# Designing a nanobody against a DUF6575 protein

The target is a bacterial DUF6575 domain-containing protein, possibly just one domain of it. The site combines strand residues with neighboring loops and short helical stretches.

Target sequence: MQEIVGYPLDNFSLNLRDIVDLIYFEGPLLTLFENEYGDSYLYYWCDVDEQCNRWLVFRVTRKTLRFYVTQKLSLRELIVNPVDGFLYSIELDDELQCQRCCLIQPPNLPPKYIPAVDSYYDFSKLDPEETEAKGLLLEKIWDEKHELSDLLTKLFDKPPLEMIDEPSLA

Starting nanobody: EVQLVESGGGLVQPGGSLRLSCVGSGRTLSNYLLGWYRQAPGQEPEFLARITPSDTTFYADSVKGRFTISRDLAKSTVYLQMDYLKPEDTAVYYCNAFDRGSGDDAWGQGTQVTVSS

A model of the two together, with the target as the first chain:
């Protein structure tokens, strides 16, 4: 497995729970998790050996997640510009037990782990019947968008925010 | 979108060897998960081997130790070296390329491998 240059941690303690697999190809490749405080994290599968799978784990805001799923941000941009300025690199065995964990800053990412510059994923083509978790995520994001927009319209008698439609991070 | 073309299939005797090639065009293969599958008539498709962007390889148990996947990015090619071939290896062999970033999921048209005495 590729060597990682990072700050080693004794354990991985974010207390994350699985929400939905955003990308699935013979297994989860990009998965949305949430901590006990409602903060969102992405798990990105980047490497594997005979004992472990290596994941890059990084926090996303609701805004950056929305921009990613609507193709206003690429996966590369999420990984090289993480909201906290760092990522976790974790190695999980077949029982999902963390064997190694470190903090890594984006300049220290192996080039082989960095997605292509055009890493925009088209989630609008998902068939909810074929990809239950992906379909549920899109409906959930869509519902939050409409619910938030409706609430803001009611409170201010006009649309005061363009969170749904504006690409503000590019 | 990447386009894939397999070659190198043919008729071989049991115990023989073949090397399959899969040439990609349209995009570089460097960020793709690359793999080989096969399908015999009346059977479900079978995963054989994968090579990752970091050059990590893994294999189905049925072919581990006999088959070797590799890639040459300068030639935009992924290979499957098949040794100690058995009649049970007779199938159409497909290469596949999946890009985690874009969701591009490309397949070749397949190449026939026949192992027969």
């Amino acid at each position: 497995m590729q060597e990682i240059v990072g700050y080693p941690l004794d354990n991985f303690s974010l207390n994350l729970r699985d929400i939905v697999d955003l990308i699935y190809f013979e297994g989860p490749l990009l998965t949305l998790f949430e901590n006990e405080y409602g903060d969102s994290y992405l798990y990105y599968w980047c490497d594997v050996d005979e004992q472990c799978n290596r994941w890059l784990v990084f926090r996303v805001t609701r805004k950056t997640l929305r921009f990613y799923v609507t193709q206003k941000l690429s996966l590369r941009e999420l990984i090289v510009n993480p909201v906290d300025g760092f990522l976790y690199s974790i190695e999980l065995d077949d029982e999902l037990q963390c064997q190694r964990c470190c903090l890594i800053q984006p300049p220290n990412l192996p080039p082989k782990y960095i997605p292509a510059v055009d890493s925009y994923y088209d989630f609008s083509k998902l068939d909810p019947e074929e990809t239950e978790a992906k379909g549920l995520l899109l409906e959930k994001i869509w519902d939050e968008k409409h619910e938030l927009s409706d609430l803001l319209t009611k409170l201010f008698d006009k649309p005061p925010l363009e969170m749904i439609d504006e690409p503000s991070l590019a | 979108e990447v386009q894939l073309v397999e070659s190198g299939g043919g008729l071989v005797q049991p115990g023989g060897s073949l090397r399959l090639s899969c040439v990609g065009s349209g995009r570089t293969l460097s960020n793709y998960l690359l793999g080989w599958y096969r399908q015999a008539p009346g059977q479900e498709p079978e995963f054989l081997a994968r090579i990752t962007p970091s050059d990590t390889t893994f294999y189905a148990d049925s072919v581990k130790g006999r088959f070797t996947i590799s890639r040459d990015l300068a030639k935009s090619t992924v290979y499957l070296q098949m040794d100690y071939l058995k009649p049970e290896d007779t199938a159409v062999y497909y290469c596949n390329a999946f890009d985690r970033g874009s969701g591009d999921d490309a397949w070749g048209q397949g190449t026939q491998v026949t192992v027969s005495s």

Numbering is sequential along each chain, with no antibody scheme applied. All structures and binding outcomes here are predictions from modeled interfaces, not measurements. Each round mutates the nanobody in the best design so far and is compared with that design.

## Round 1: glycine 103 to aspartate

Glycine 103 to aspartate likely disfavors complex formation strongly. This CDR3 glycine only grazes the target's Tyr121, and the variant cannot be placed reliably. The loop may need glycine's small size or flexibility.

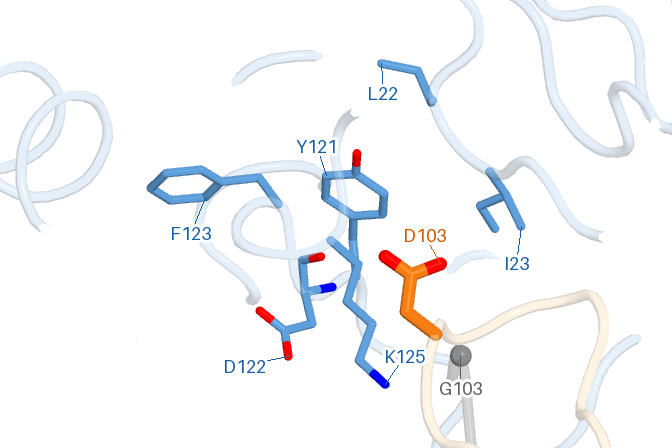
Glycine 103 to aspartate near target Ile23, Tyr121 and Asp122, with the old side chain gray, the new one orange and target residues blue. Throughout, dashed lines are the polar contacts of just the one model drawn; some don't hold up in repeat predictions, and the text doesn't count them.

## Round 2: serine 102 to alanine

As far as binding the target goes, serine 102 to alanine is predicted to be very detrimental. The CDR3 serine lightly brushes the target's loop from Asp118 to Asp122, while alanine leaves the binding mode uncertain. Such faint contacts do not explain the loss, though polarity may matter.

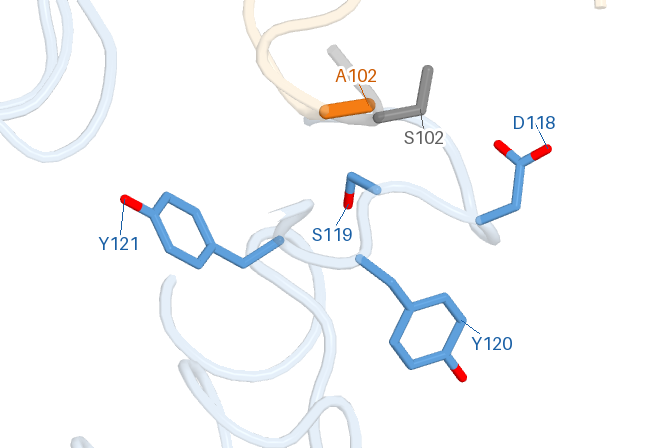
Serine 102 to alanine beside target Asp118, Ser119, Tyr120 and Tyr121.

## Round 3: phenylalanine 58 to tryptophan

For phenylalanine 58 to tryptophan, the predicted call is better. In CDR2, phenylalanine rests on the target's Val48, and tryptophan reaches Trp45 as well. The larger ring plausibly buries more hydrophobic surface, outweighing a lost hydrogen bond from nanobody Ser54 to target Asp47. The mutation is carried forward.

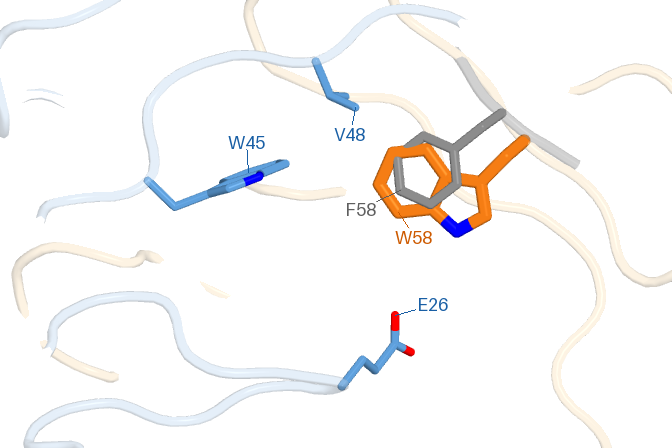
Phenylalanine 58 to tryptophan with target Glu26, Trp45 and Val48.

## Round 4: threonine 56 to serine and arginine 100 to glutamine

Together, threonine 56 to serine and arginine 100 to glutamine likely favor complex formation. In CDR2, serine keeps threonine's packing and backbone hydrogen bond with target Val48 and adds a bond to Asp47. In CDR3, glutamine still lies against target Leu29, Tyr44 and Trp45 and bonds to the Trp45 backbone, but loses arginine's bond to the Cys46 backbone.

Nanobody Ser54 also regains target Asp47 and touches Lys112, while nanobody Phe47 meets target Glu26. Both mutations are kept, and neither can be credited alone.

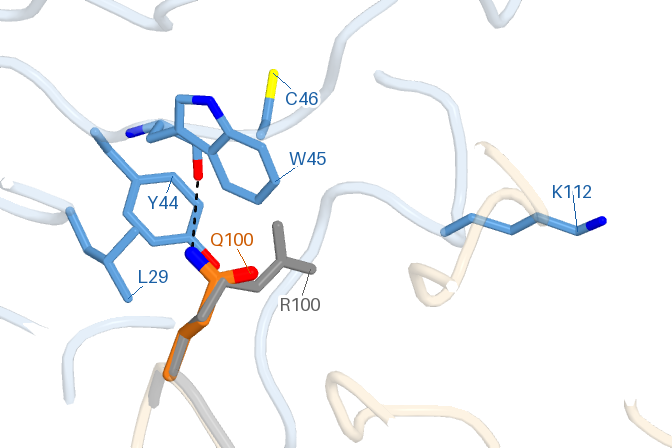
Arginine 100 to glutamine with target Leu29, Tyr44, Trp45 and Cys46.

## Round 5: serine 102 to asparagine

For binding the target, serine 102 to asparagine is predicted to be about neutral. Asparagine skims the same target loop, missing only Asp122. Alongside the alanine result, this suggests that an uncharged polar group suits the position. Serine stays.

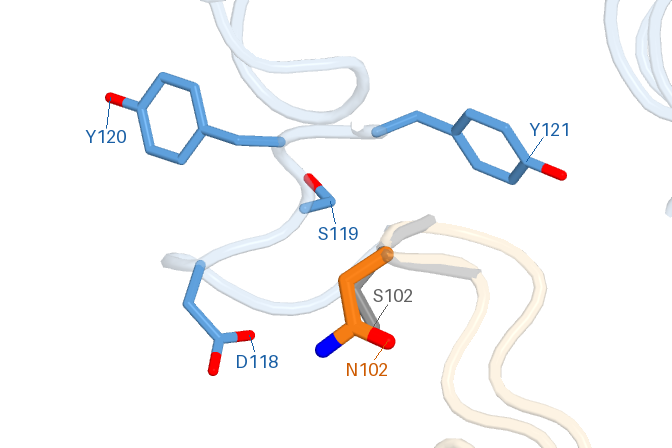
Serine 102 to asparagine beside target Asp118, Ser119, Tyr120 and Tyr121.

## Round 6: glycine 103 to tryptophan

Glycine 103 to tryptophan gets a predicted call of far worse. Where glycine hardly meets the target, tryptophan presses against its Ile23, Leu29, Leu30, Tyr44, Leu75 and Tyr121 and hydrogen-bonds to Tyr68. Nanobody Leu33 loses target Phe25, although other contacts form. The richer packing does not explain the outcome; as with aspartate, a side chain here may strain CDR3.

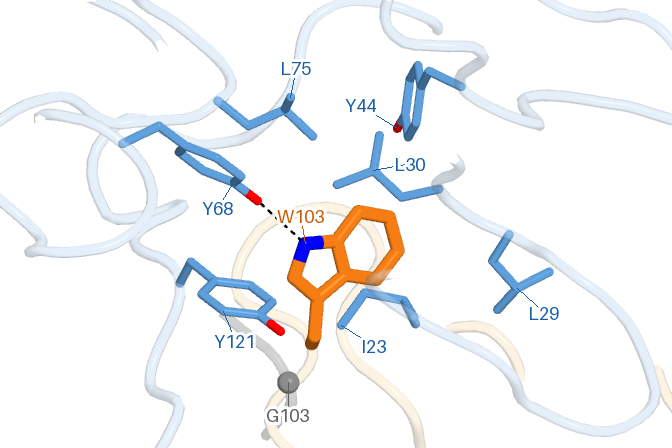
Glycine 103 to tryptophan among target Ile23, Leu29, Tyr44, Tyr68 and Tyr121.

## Round 7: phenylalanine 98 to glycine

Phenylalanine 98 to glycine likely weighs heavily against complex formation. The CDR3 ring covers the target's Ile23, Phe25 and Leu29, and without it no dependable pose emerges. It appears to be a hydrophobic anchor.

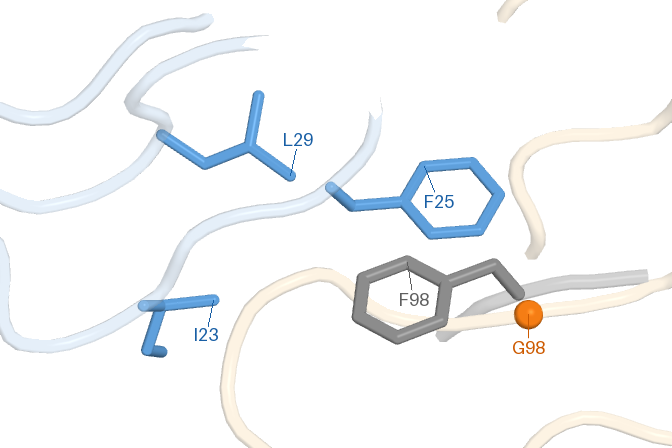
Phenylalanine 98 to glycine, laid onto the earlier design's pose, with target Ile23, Phe25 and Leu29.

## Round 8: serine 56 to glycine

Where binding is concerned, serine 56 to glycine is predicted to be detrimental. Serine hydrogen-bonds to target Asp47 and the Val48 backbone, whereas glycine makes only glancing contact with either. A new contact between nanobody Ser54 and target Tyr113 apparently cannot replace the hydroxyl.

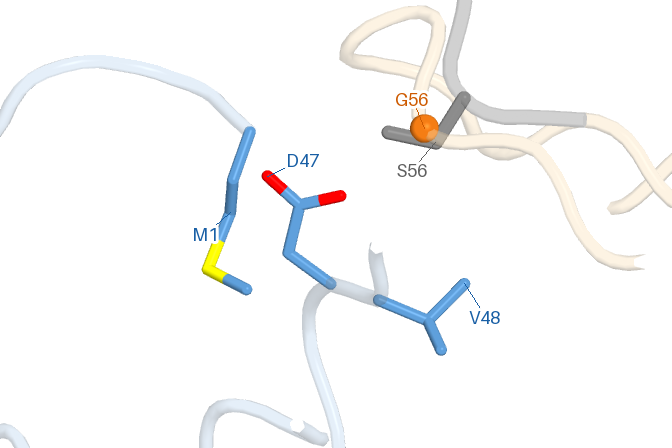
Serine 56 to glycine near target Met1, Asp47 and Val48.

## Round 9: asparagine 31 to arginine

The predicted call on asparagine 31 to arginine is worse. This CDR1 asparagine sits against the target's Ala116, and arginine trades that contact for a hydrogen bond to the Ile114 backbone. The bond may not repay the lost packing and the cost of ordering a long side chain.

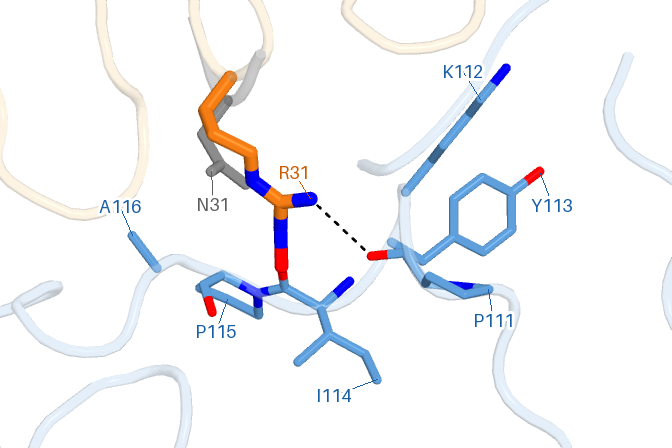
Asparagine 31 to arginine beside target Ile114, Pro115 and Ala116.

## Round 10: proline 53 to isoleucine and serine 102 to aspartate

Proline 53 to isoleucine with serine 102 to aspartate likely disfavors complex formation sharply. The CDR2 proline only just reaches target Lys112, the serine skirts the target's Asp118 loop, and the double variant has no convincing placement. Losing proline could loosen CDR2, or aspartate could be repelled by the acidic loop, but the effects cannot be separated.

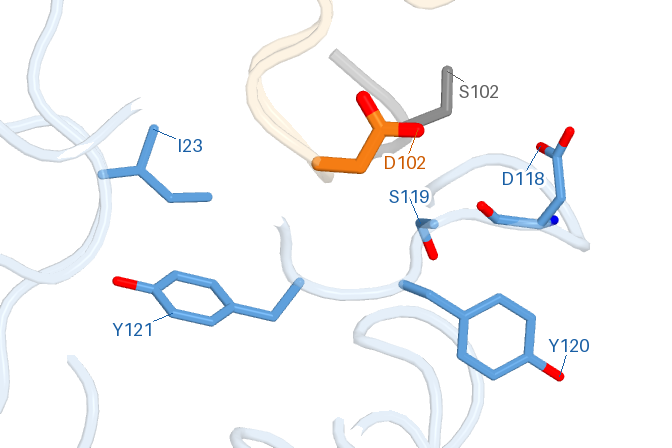
Serine 102 to aspartate with target Ile23, Asp118, Tyr120 and Tyr121.

## Round 11: leucine 33 to asparagine

In terms of binding, leucine 33 to asparagine is expected to be highly detrimental. The CDR1 leucine nestles against target Phe25 and Trp45, while asparagine scarcely reaches Trp45. A polar amide probably suits this aromatic patch poorly, even though nanobody Gln100 gains a hydrogen bond to target Tyr44.

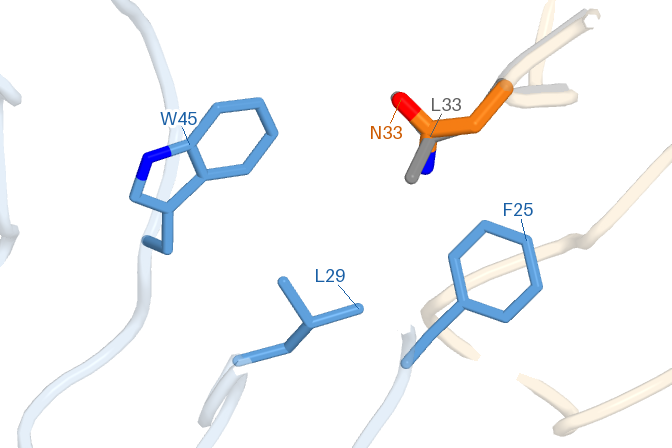
Leucine 33 to asparagine with target Phe25, Leu29 and Trp45.

## Round 12: serine 56 to isoleucine

For serine 56 to isoleucine, the predicted call is far worse. Serine's hydrogen bonds to target Asp47 and Val48 give way to an uncertain binding mode. Since threonine is accommodated and glycine also loses ground, the position seems to need a small side chain with a hydroxyl.

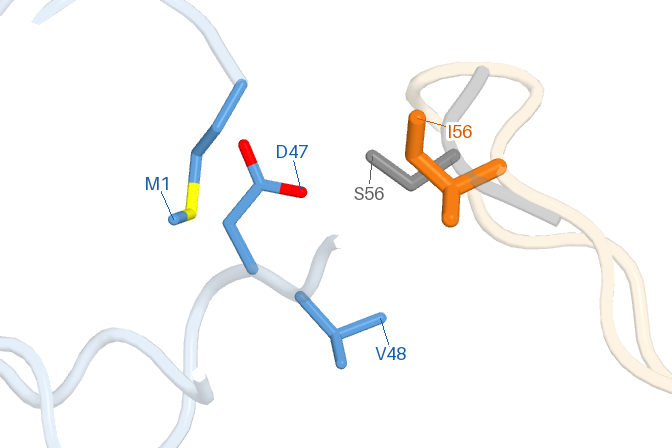
Serine 56 to isoleucine near target Met1, Asp47 and Val48.

## Round 13: arginine 27 to aspartate

Arginine 27 to aspartate likely disfavors complex formation by a wide margin. The CDR1 salt bridge with target Asp118 becomes a meeting of negative charges, a plausible cause of the loss. Nanobody Asp104 gains a salt bridge with target Lys125 but also approaches the like-charged Asp122.

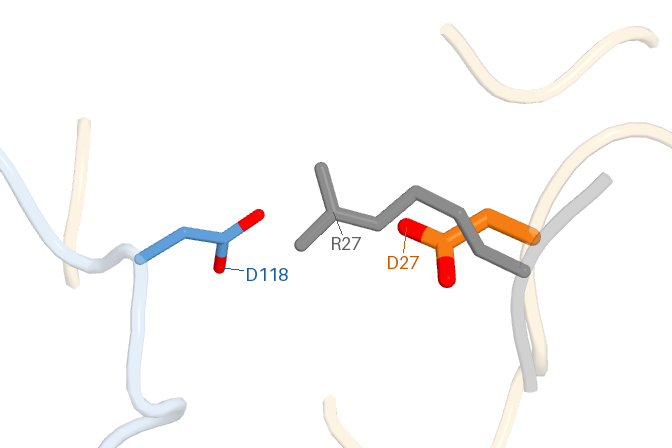
Arginine 27 to aspartate opposite target Asp118.

## Round 14: threonine 52 to isoleucine

As far as binding the target goes, threonine 52 to isoleucine is predicted to be beneficial. Both side chains lean on target Trp45 from CDR2, and the nanobody's Phe47 and Ser54 lose their packing on target Glu26 and Lys112, respectively. The contacts alone do not explain the gain, but a nonpolar side chain may match the indole ring better. The mutation is carried forward.

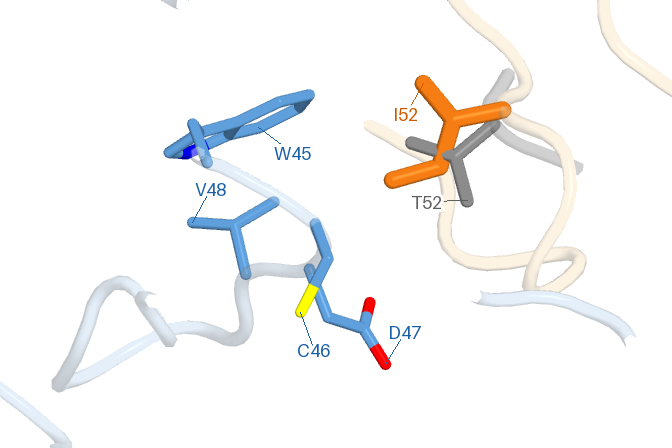
Threonine 52 to isoleucine with target Trp45, Cys46, Asp47 and Val48.

## Round 15: arginine 27 to tryptophan

The predicted call on arginine 27 to tryptophan is far worse. The salt bridge with target Asp118 disappears, and tryptophan finds no lasting partner. Nanobody Asn31 loses a hydrogen bond to the target's Ile114 backbone, and new CDR3 backbone bonds to target Tyr68 and Asp122 do not compensate. With the aspartate result, this suggests that the positive charge matters.

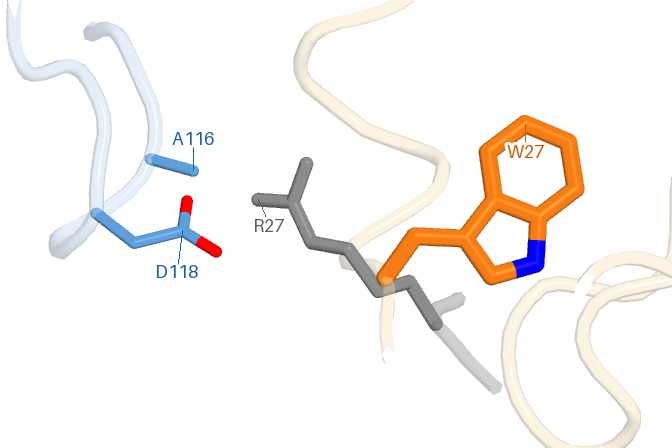
Arginine 27 to tryptophan near target Ala116 and Asp118.

## The final design

The best design overall comes from round 14 and carries threonine 52 to isoleucine, threonine 56 to serine, phenylalanine 58 to tryptophan and arginine 100 to glutamine. Its interface is modeled with confidence, and it is predicted to bind far better than the starting nanobody.

Final sequence: EVQLVESGGGLVQPGGSLRLSCVGSGRTLSNYLLGWYRQAPGQEPEFLARIIPSDSTWYADSVKGRFTISRDLAKSTVYLQMDYLKPEDTAVYYCNAFDQGSGDDAWGQGTQVTVSS

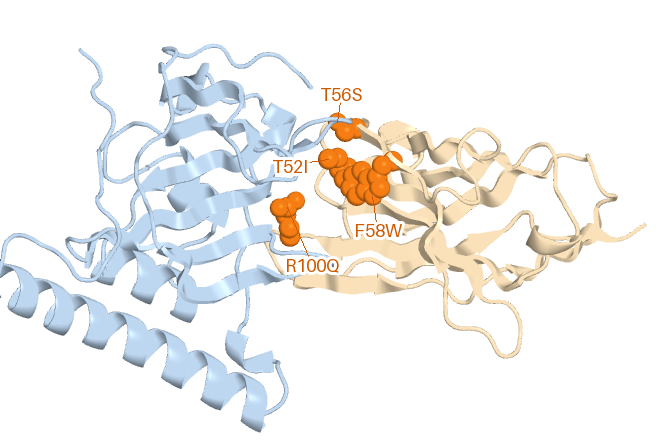
The final complex, with the target pale blue, the nanobody pale orange and side chains that differ from the start as orange spheres.

## What this target wants from a binder

The predictions favor a hydrophobic center. Nanobody Phe98 covers target Ile23, Phe25 and Leu29, while the nanobody's Leu33, Ile52 and Trp58 gather around target Trp45.

Around that center, they favor matched polar groups: a positive residue at nanobody position 27 for target Asp118, and a small hydroxyl side chain at 56 for target Asp47 and the Val48 backbone. Nanobody Tyr37 and Arg50 with target Glu26, and nanobody Asp55 with target Lys112, persist as partners but are untested by mutation.

Elsewhere in the nanobody, the predictions favor asparagine over arginine at 31, serine or asparagine at 102, and glycine at 103. They argue against stripping hydrophobic side chains from the center, placing an acid opposite target Asp118, or adding bulk at nanobody position 103 simply to make more contacts.